A lysine on a strand of the plasmid stabilization protein, our target, places a positive charge beside a patch of leucine and isoleucine side chains. Facing this site is a helical minibinder of 91 residues.

The target's sequence: MKQYKILFSPHALNDIEQATQYYNHQQDGLGKRFASEVLKAIESIKKNPALVSVRYDDIRCIVVKKFPFMIHYAFDEKLKIVTIYAVYSTYREPLW

The starting binder's sequence: NPALEAFLQDMREVVENFPEQDRAQLLKEVEAAFEQTRRAYGALEKRAAAEGDPEKAARELMQILMSLMSGLTRIFEPFLRKARADERARQ

Co-folded model of the target and the binder:
């Protein structure tokens, strides 16, 4: 069975960069910890992208451990693509 | 760049999951996007060596990667929509 491959929207990449900079301003090394937890969450999505149910419009959301952020993503089982659309604070409104 | 070439190989593998009639067009577009990215990366390396500003180089690299990701999403999106429509029609 082929493994899922990850695409990032430009919005999601910018989200990760902004959050990482925010946390580094709070404390040296905290942005690196945030990015590490984001990568762990993405690996969980790759292993089982259907682990959580759809939240809206084929989008699923999973939490980033230890940080108040969720990863917004969709996947296509036949094409083996996961697309990361956004990484938002849990206090934010949905993207759409 | 070995990381960029590994990512291209991942995208070639994704293309193989699409219907056979779409693969040649998808592959052409993916290859073109990566070639454009290689050129931008090469130009950045030369400029970064001359300027010696690692924070500027990091920002420019991020812009190149964001452009690649935007391009790949745009390339795949019409075919993803078609695949979903075809699946609905089979119900």
């Amino acid at each position: 069975m082929k493994q899922y491959k990850i695409l990032f929207s430009p919005h999601a990449l910018n989200d990760i960069e902004q959050a990482t900079q925010y946390y580094n301003h709070q404390q040296d090394g905290l942005g690196k910890r945030f990015a590490s937890e984001v990568l762990k969450a993405i690996e969980s999505i790759k292993k089982n992208p259907a682990l959580v149910s759809v939240r809206y419009d084929d989008i699923r959301c999973i939490v980033v451990k230890k940080f108040p952020f969720m990863i917004h993503y969709a996947f296509d089982e036949k094409l083996k693509i996961v697309t990361i659309y956004a990484v938002y604070s849990t206090y934010r409104e949905p993207l759409w | 760049n070995p990381a960029l070439e590994a990512f291209l190989q991942d995208m070639r593998e994704v293309v193989e999951n699409f219907p056979e009639q779409d693969r040649a067009q998808l592959l052409k577009e993916v290859e073109a996007a990566f070639e454009q990215t290689r050129r931008a990366y090469g130009a950045l390396e030369k400029r970064a060596a001359a300027e010696g500003d690692p924070e500027k180089a990091a920002r420019e690299l991020m812009q190149i990667l964001m452009s690649l990701m935007s391009g790949l999403t745009r390339i795949f999106e019409p075919f993803l929509r078609k695949a979903r429509a075809d699946e609905r029609a089979r119900q």

Every structure and every effect on binding here comes from computation, not experiment. All edits are in the binder, and each mutant is compared with the baseline, the best design so far.

Is glutamate in place of Phe18, a loop residue resting on the target's Leu79 and Ile81, better, worse or the same for binding? Worse, by prediction. The mutant has no reliable placement on the target, probably because a charge suits these greasy neighbours poorly.

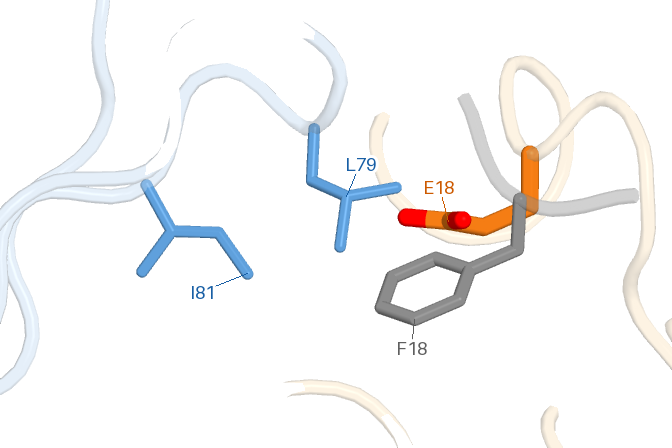
Glutamate (orange) in place of Phe18 (gray), with the target's Leu79 and Ile81 (blue). In every panel, a dashed line is a polar contact in that particular model; the description keeps to bonds found in a majority of the models.

Is tyrosine in place of Phe18 tolerated against the same two target residues? No, predicted affinity drops. The binding pose becomes uncertain, suggesting that even one added hydroxyl is unwelcome on this nonpolar patch.

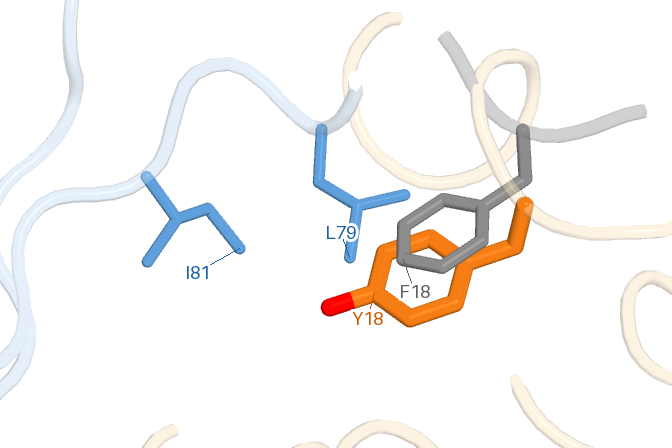
Tyrosine in place of Phe18, beside the target's Leu79 and Ile81.

The next mutant combines tyrosine in place of Phe18 with glycine in place of Glu13, leucine in place of Arg84 and methionine in place of Glu87. Glu13 forms a salt bridge with the target's Lys5, while Arg84 and Glu87 graze its Asp58 and Lys78. Does this undermine the baseline? Yes, in the prediction. No clear pose emerges, and the tyrosine, unfavourable alone, may be reason enough.

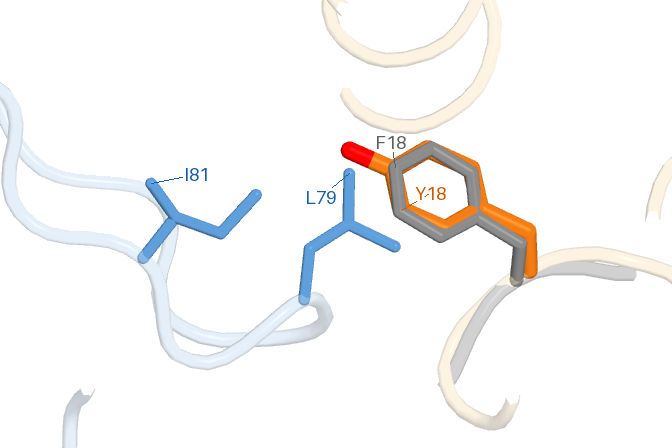
Tyrosine in place of Phe18 in the combined mutant, with the target's Leu79 and Ile81.

What should we expect from alanine in place of Asp10, arginine in place of both Met62 and Phe76, and methionine in place of Arg84? Asp10 pairs with the target's Lys5, Phe76 leans on its Leu7, and Met62 and Arg84 brush its Glu17 and Asp58. Binding is expected to diminish. The pose is unsettled, plausibly because a salt bridge and a hydrophobic contact are removed together.

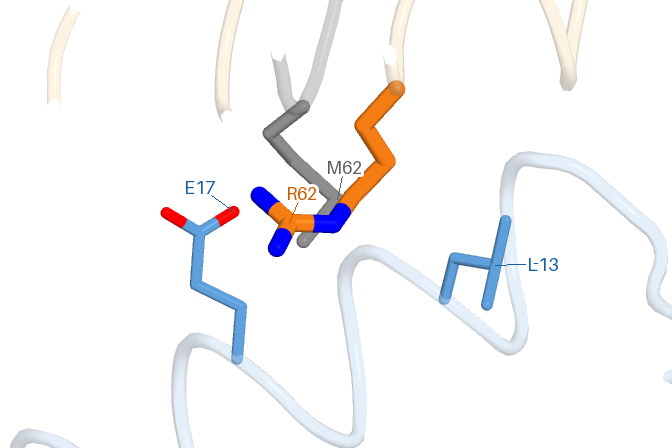
Arginine in place of Met62, near the target's Leu13 and Glu17.

Leu80, on the binder's third helix, only skims the target's Asp76, Leu79 and Ile81. Does methionine in place of Leu80 favour binding or disfavour it? It strongly favours predicted binding, and this mutant becomes the baseline. Met80 settles against Leu79 and Ile81, which its longer, flexible chain probably reaches more easily. Elsewhere, the binder's Met66 gains contact with the target's Glu17, and Glu87 forms a salt bridge to the target's Lys78.

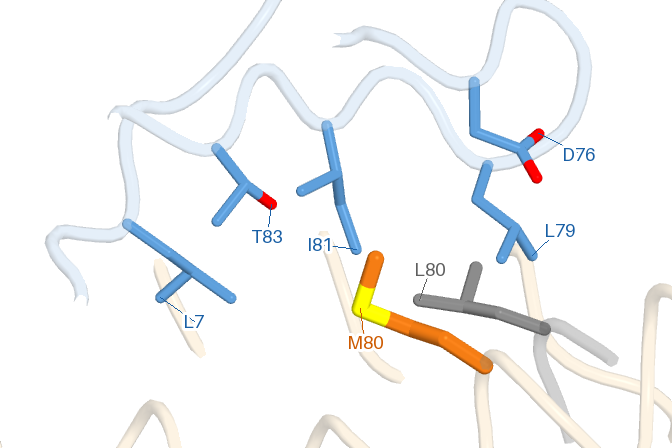
Methionine in place of Leu80, among the target's Leu7, Asp76, Leu79, Ile81 and Thr83.

Now take asparagine in place of Ser70, tyrosine in place of Phe76, leucine in place of Ala83 and alanine in place of Arg84. Ser70 and Phe76 sit against the target's Pro10 and Leu7, while Ala83 and Arg84 graze its Leu79 and Asp76. Is this better, worse or the same? Far worse, as computed. Without a dependable pose, the contacts cannot single out a cause.

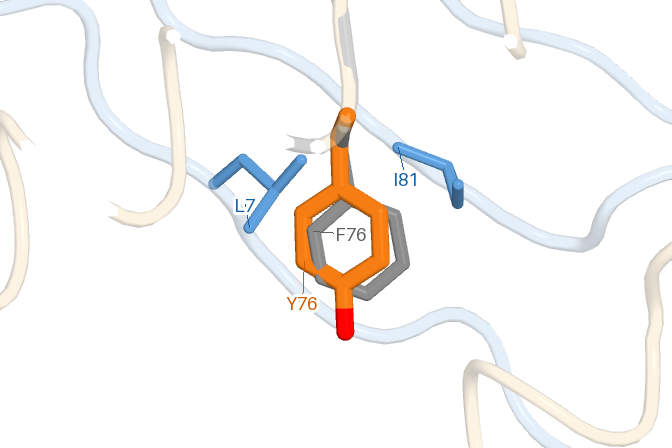
Tyrosine in place of Phe76, near the target's Leu7 and Ile81.

In this baseline, Glu13 on the first helix only brushes the target's Lys2 and Lys5. Is isoleucine in place of Glu13 tolerated? No, predicted affinity falls sharply. Ile13 makes no lasting contact. Losing a negative charge near two lysines may matter, but the contacts do not explain so large a drop.

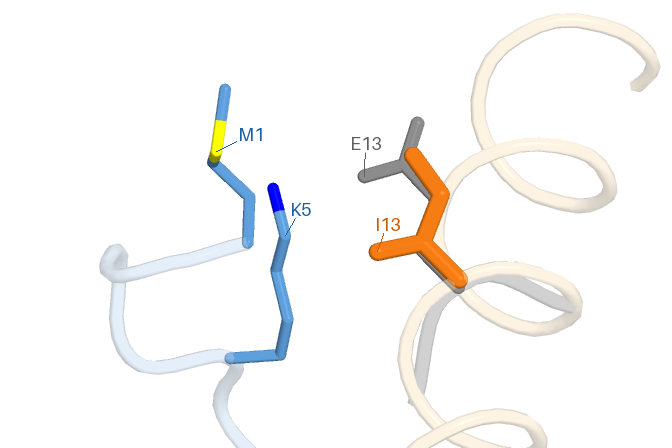
Isoleucine in place of Glu13, with the target's Met1 and Lys5.

Do serine in place of Asp10, glutamate in place of Asn17, aspartate in place of Phe76 and lysine in place of Arg84 undermine the baseline? Asn17 hydrogen-bonds to the target's Lys2 and Leu79 backbone, while the other three meet its Lys5, Leu7 and, faintly, Asp76. Yes, modelled binding suffers badly. No convincing pose remains, perhaps because polar partners and hydrophobic cover are disturbed at once.

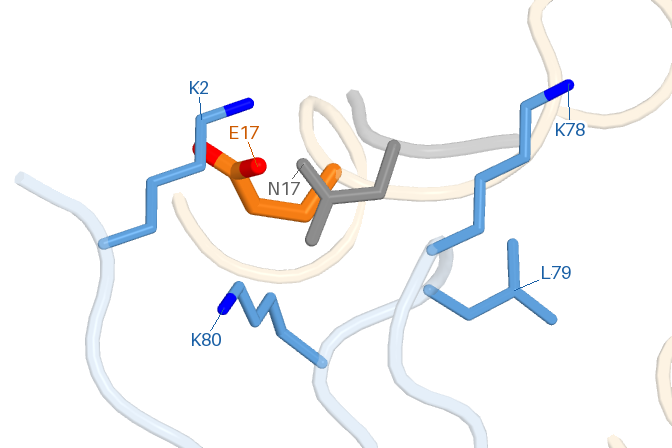
Glutamate in place of Asn17, near the target's Lys2, Lys78, Leu79 and Lys80.

What is the expected effect of leucine in place of Val14, which lies on the first helix against the target's Lys5 and Ile81? It is expected to enhance binding, and Leu14 joins the baseline. It touches the same residues, so its extra carbon probably just fills the space more snugly.

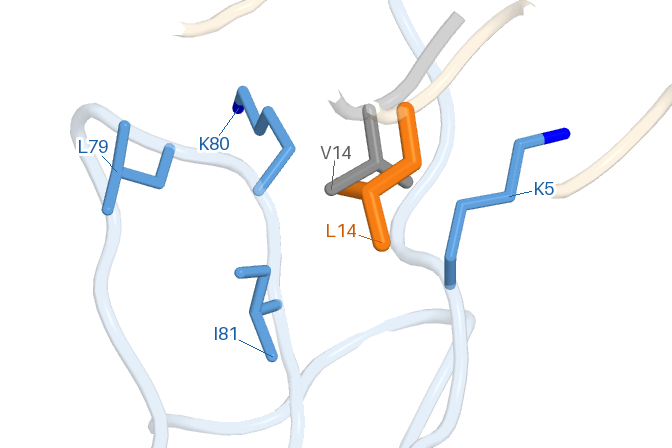
Leucine in place of Val14, with the target's Lys5, Leu79, Lys80 and Ile81.

Thr73, on the third helix, rests on the target's Phe8 and hydrogen-bonds to its backbone. Does isoleucine in place of Thr73 favour binding or disfavour it? The prediction disfavours it. Ile73 meets the target's Leu7, but has no hydroxyl for the backbone bond, which is the likely cost. The binder's Gln63 and Met66 also lose hold of the target's Glu17.

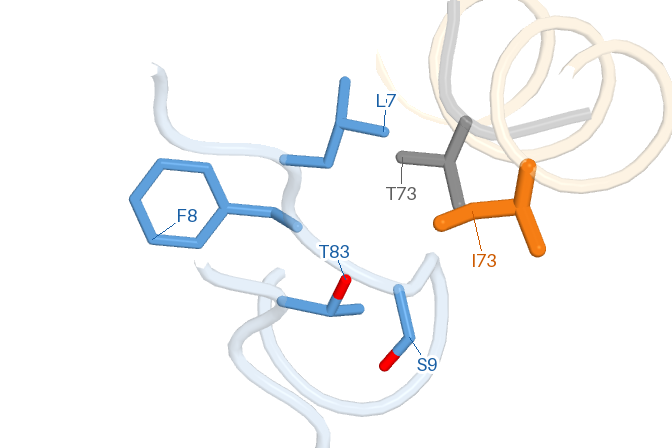
Isoleucine in place of Thr73, beside the target's Leu7, Phe8, Ser9 and Thr83.

Is valine in place of Thr73, at that same backbone contact, better, worse or the same? It is predicted to be worse. Val73 merely skims the target from Leu7 to Pro10. Valine has nearly threonine's shape, so both replacements point to the missing hydroxyl more than to size.

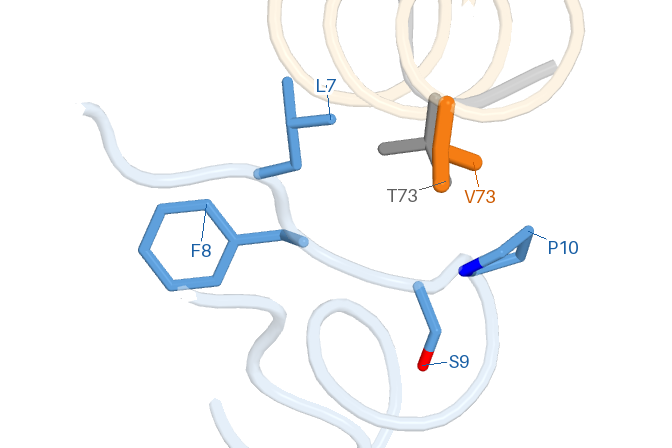
Valine in place of Thr73, along the target's Leu7, Phe8, Ser9 and Pro10.

Another mutant has alanine in place of Leu61, glycine in place of Ser70, leucine in place of Arg74 and phenylalanine in place of Ala83. Leu61 and Arg74 have no stable target partner, Ser70 grazes the target's Pro10 and Leu13, and Ala83 its Leu79. Is the set tolerated? Yes, predicted affinity even improves, and all four edits enter the baseline.

Leu74 now covers the target's Pro10, Phe83 lies on its Lys78 and Leu79, and Thr73 adds contacts with its Leu7 and Ser9. Gly70 touches only lightly, and Ala61 stays out of the interface. The added hydrophobic contact probably helps, though no edit can be credited alone.

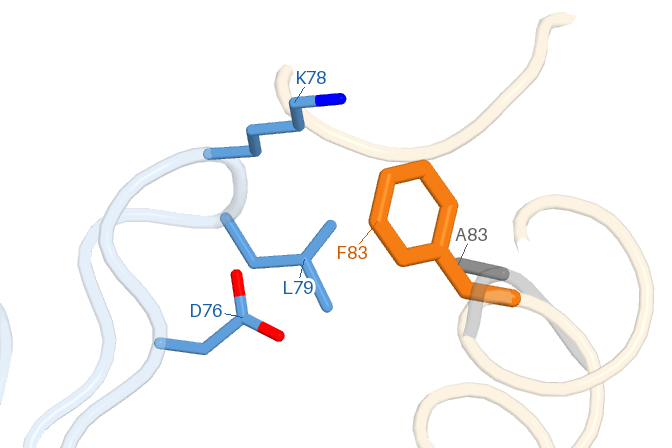
Phenylalanine in place of Ala83, near the target's Asp76, Lys78 and Leu79.

Is the baseline undermined by alanine in place of Asp10, glutamine in place of Glu13, tyrosine in place of Phe18 and valine in place of Thr73? Both acids now pair with the target's Lys5, Phe18 covers its Leu79 and Ile81, and Thr73 bonds to its Phe8 backbone. Yes, severely, according to the model. The pose is in doubt, plausibly because two individually unfavourable edits come on top of losing both salt bridges.

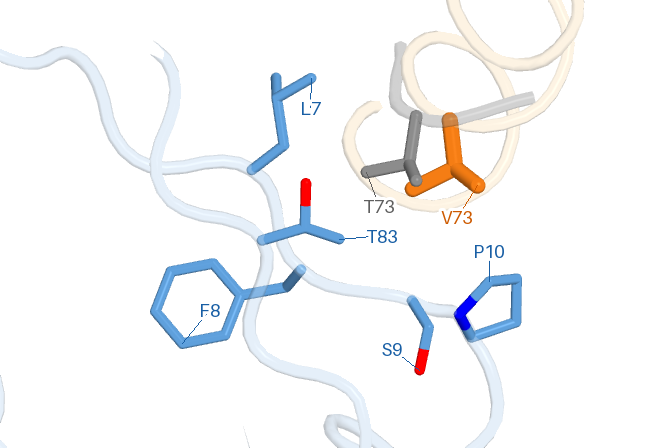
Valine in place of Thr73 in the combined mutant, with the target's Leu7 through Pro10 and Thr83.

What should follow from tryptophan in place of both Asp10 and Phe83, leucine in place of Phe18 and phenylalanine in place of Met66? Asp10 pairs with the target's Lys5, the two original phenylalanines cover its Lys78, Leu79 and Ile81, and Met66 lies on its Leu13 and Glu17. Binding is expected to diminish greatly. No trustworthy pose is found, so crowding by the larger rings is only a guess.

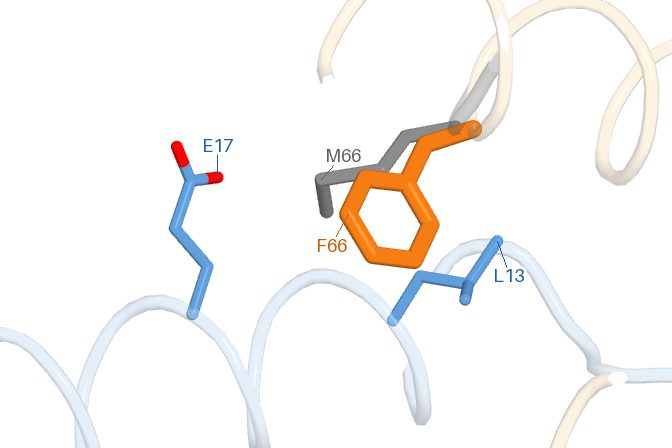
Phenylalanine in place of Met66, beside the target's Leu13 and Glu17.

Arg84 currently forms a salt bridge with the target's Asp58. Does glutamine in place of Arg84 favour binding or disfavour it? Neither, the prediction suggests, so arginine stays. Gln84 hydrogen-bonds to the target's Asp76, perhaps trading one polar contact for another of similar worth.

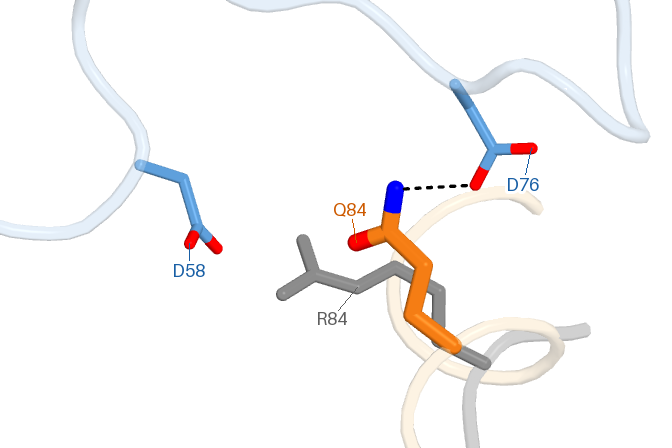
Glutamine in place of Arg84, with the target's Asp58 and Asp76.

Leu14 now nestles against the target's Lys5, Leu7 and Ile81. Is glutamine in place of Leu14 better, worse or the same? Far worse for predicted binding. Gln14 gains a hydrogen bond to the target's Leu79 backbone but lets go of Leu7, and the binder's Glu13 loses its salt bridge to Lys5. The new bond apparently cannot repay putting a polar amide in a greasy spot.

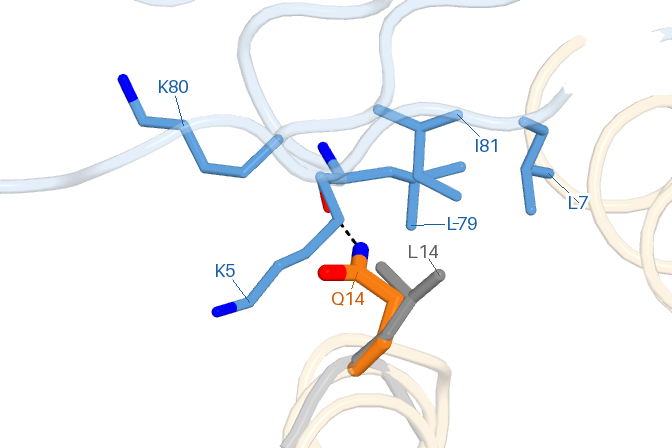
Glutamine in place of Leu14, among the target's Lys5, Leu7, Leu79, Lys80 and Ile81.

Glu87 lies along the target's Lys78 and pairs with its charge. Is histidine in place of Glu87 tolerated? Yes, with predicted affinity about unchanged, and the baseline stands. His87 still rests on Lys78, but the salt bridge goes, as does the one from Arg84 to the target's Asp58. Both may be too exposed to water to contribute much.

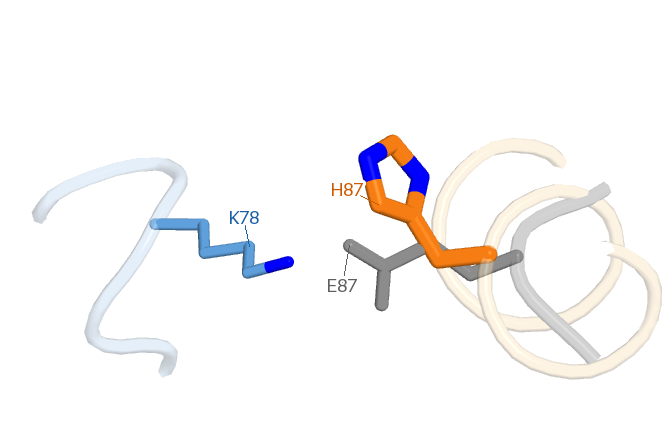
Histidine in place of Glu87, beside the target's Lys78.

Does arginine in place of Gln63, which hydrogen-bonds to the target's Glu17, undermine the baseline? No, it keeps pace in the prediction, though it is not carried forward. Arg63 finds no steady partner and the binder's Arg84 loses its salt bridge, suggesting that both lost contacts are dispensable.

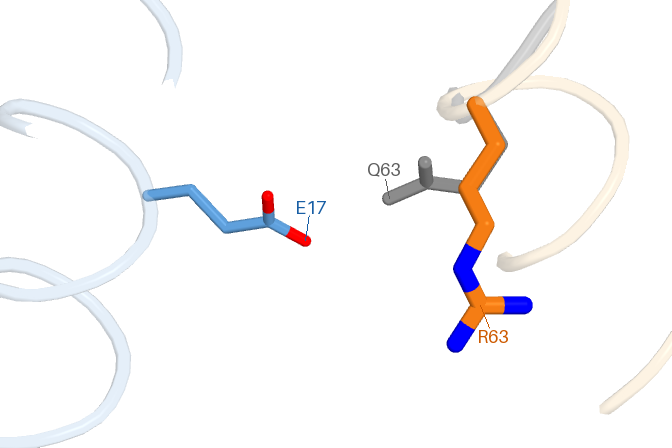
Arginine in place of Gln63, near the target's Glu17.

The best design overall carries Leu14, Ala61, Gly70, Leu74, Met80 and Phe83. It is predicted to bind far better than the start, with a confidently modelled interface.

Its sequence: NPALEAFLQDMRELVENFPEQDRAQLLKEVEAAFEQTRRAYGALEKRAAAEGDPEKAAREAMQILMSLMGGLTLIFEPFMRKFRADERARQ

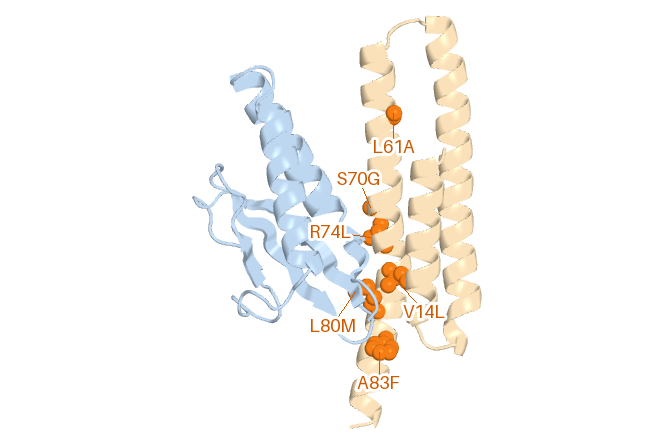
The final complex, with the target pale blue, the binder pale orange and side chains that differ from the start as orange spheres.

So what does this target want? The predictions favour close hydrophobic cover of its Leu7, Leu79 and Ile81, supplied by the binder's Leu14, Phe18, Phe76 and Met80. Leucine outranks valine at 14, and methionine outranks leucine at 80. Met66 and Met69 extend the cover to the target's Leu13, while Leu74 and Phe83, favoured as part of a group, reach its Pro10 and Lys78.

Among polar residues, the predictions favour threonine at binder position 73, bonded to the target's Phe8 backbone, and glutamate at 13, near its Lys5. The binder's Asp10 and Asn17 also look worth keeping, though neither is edited alone, while positions 63, 84 and 87 each accept another polar side chain. The edits to avoid are polar groups at 14 or 18, a nonpolar replacement for Glu13, and loss of the hydroxyl at 73.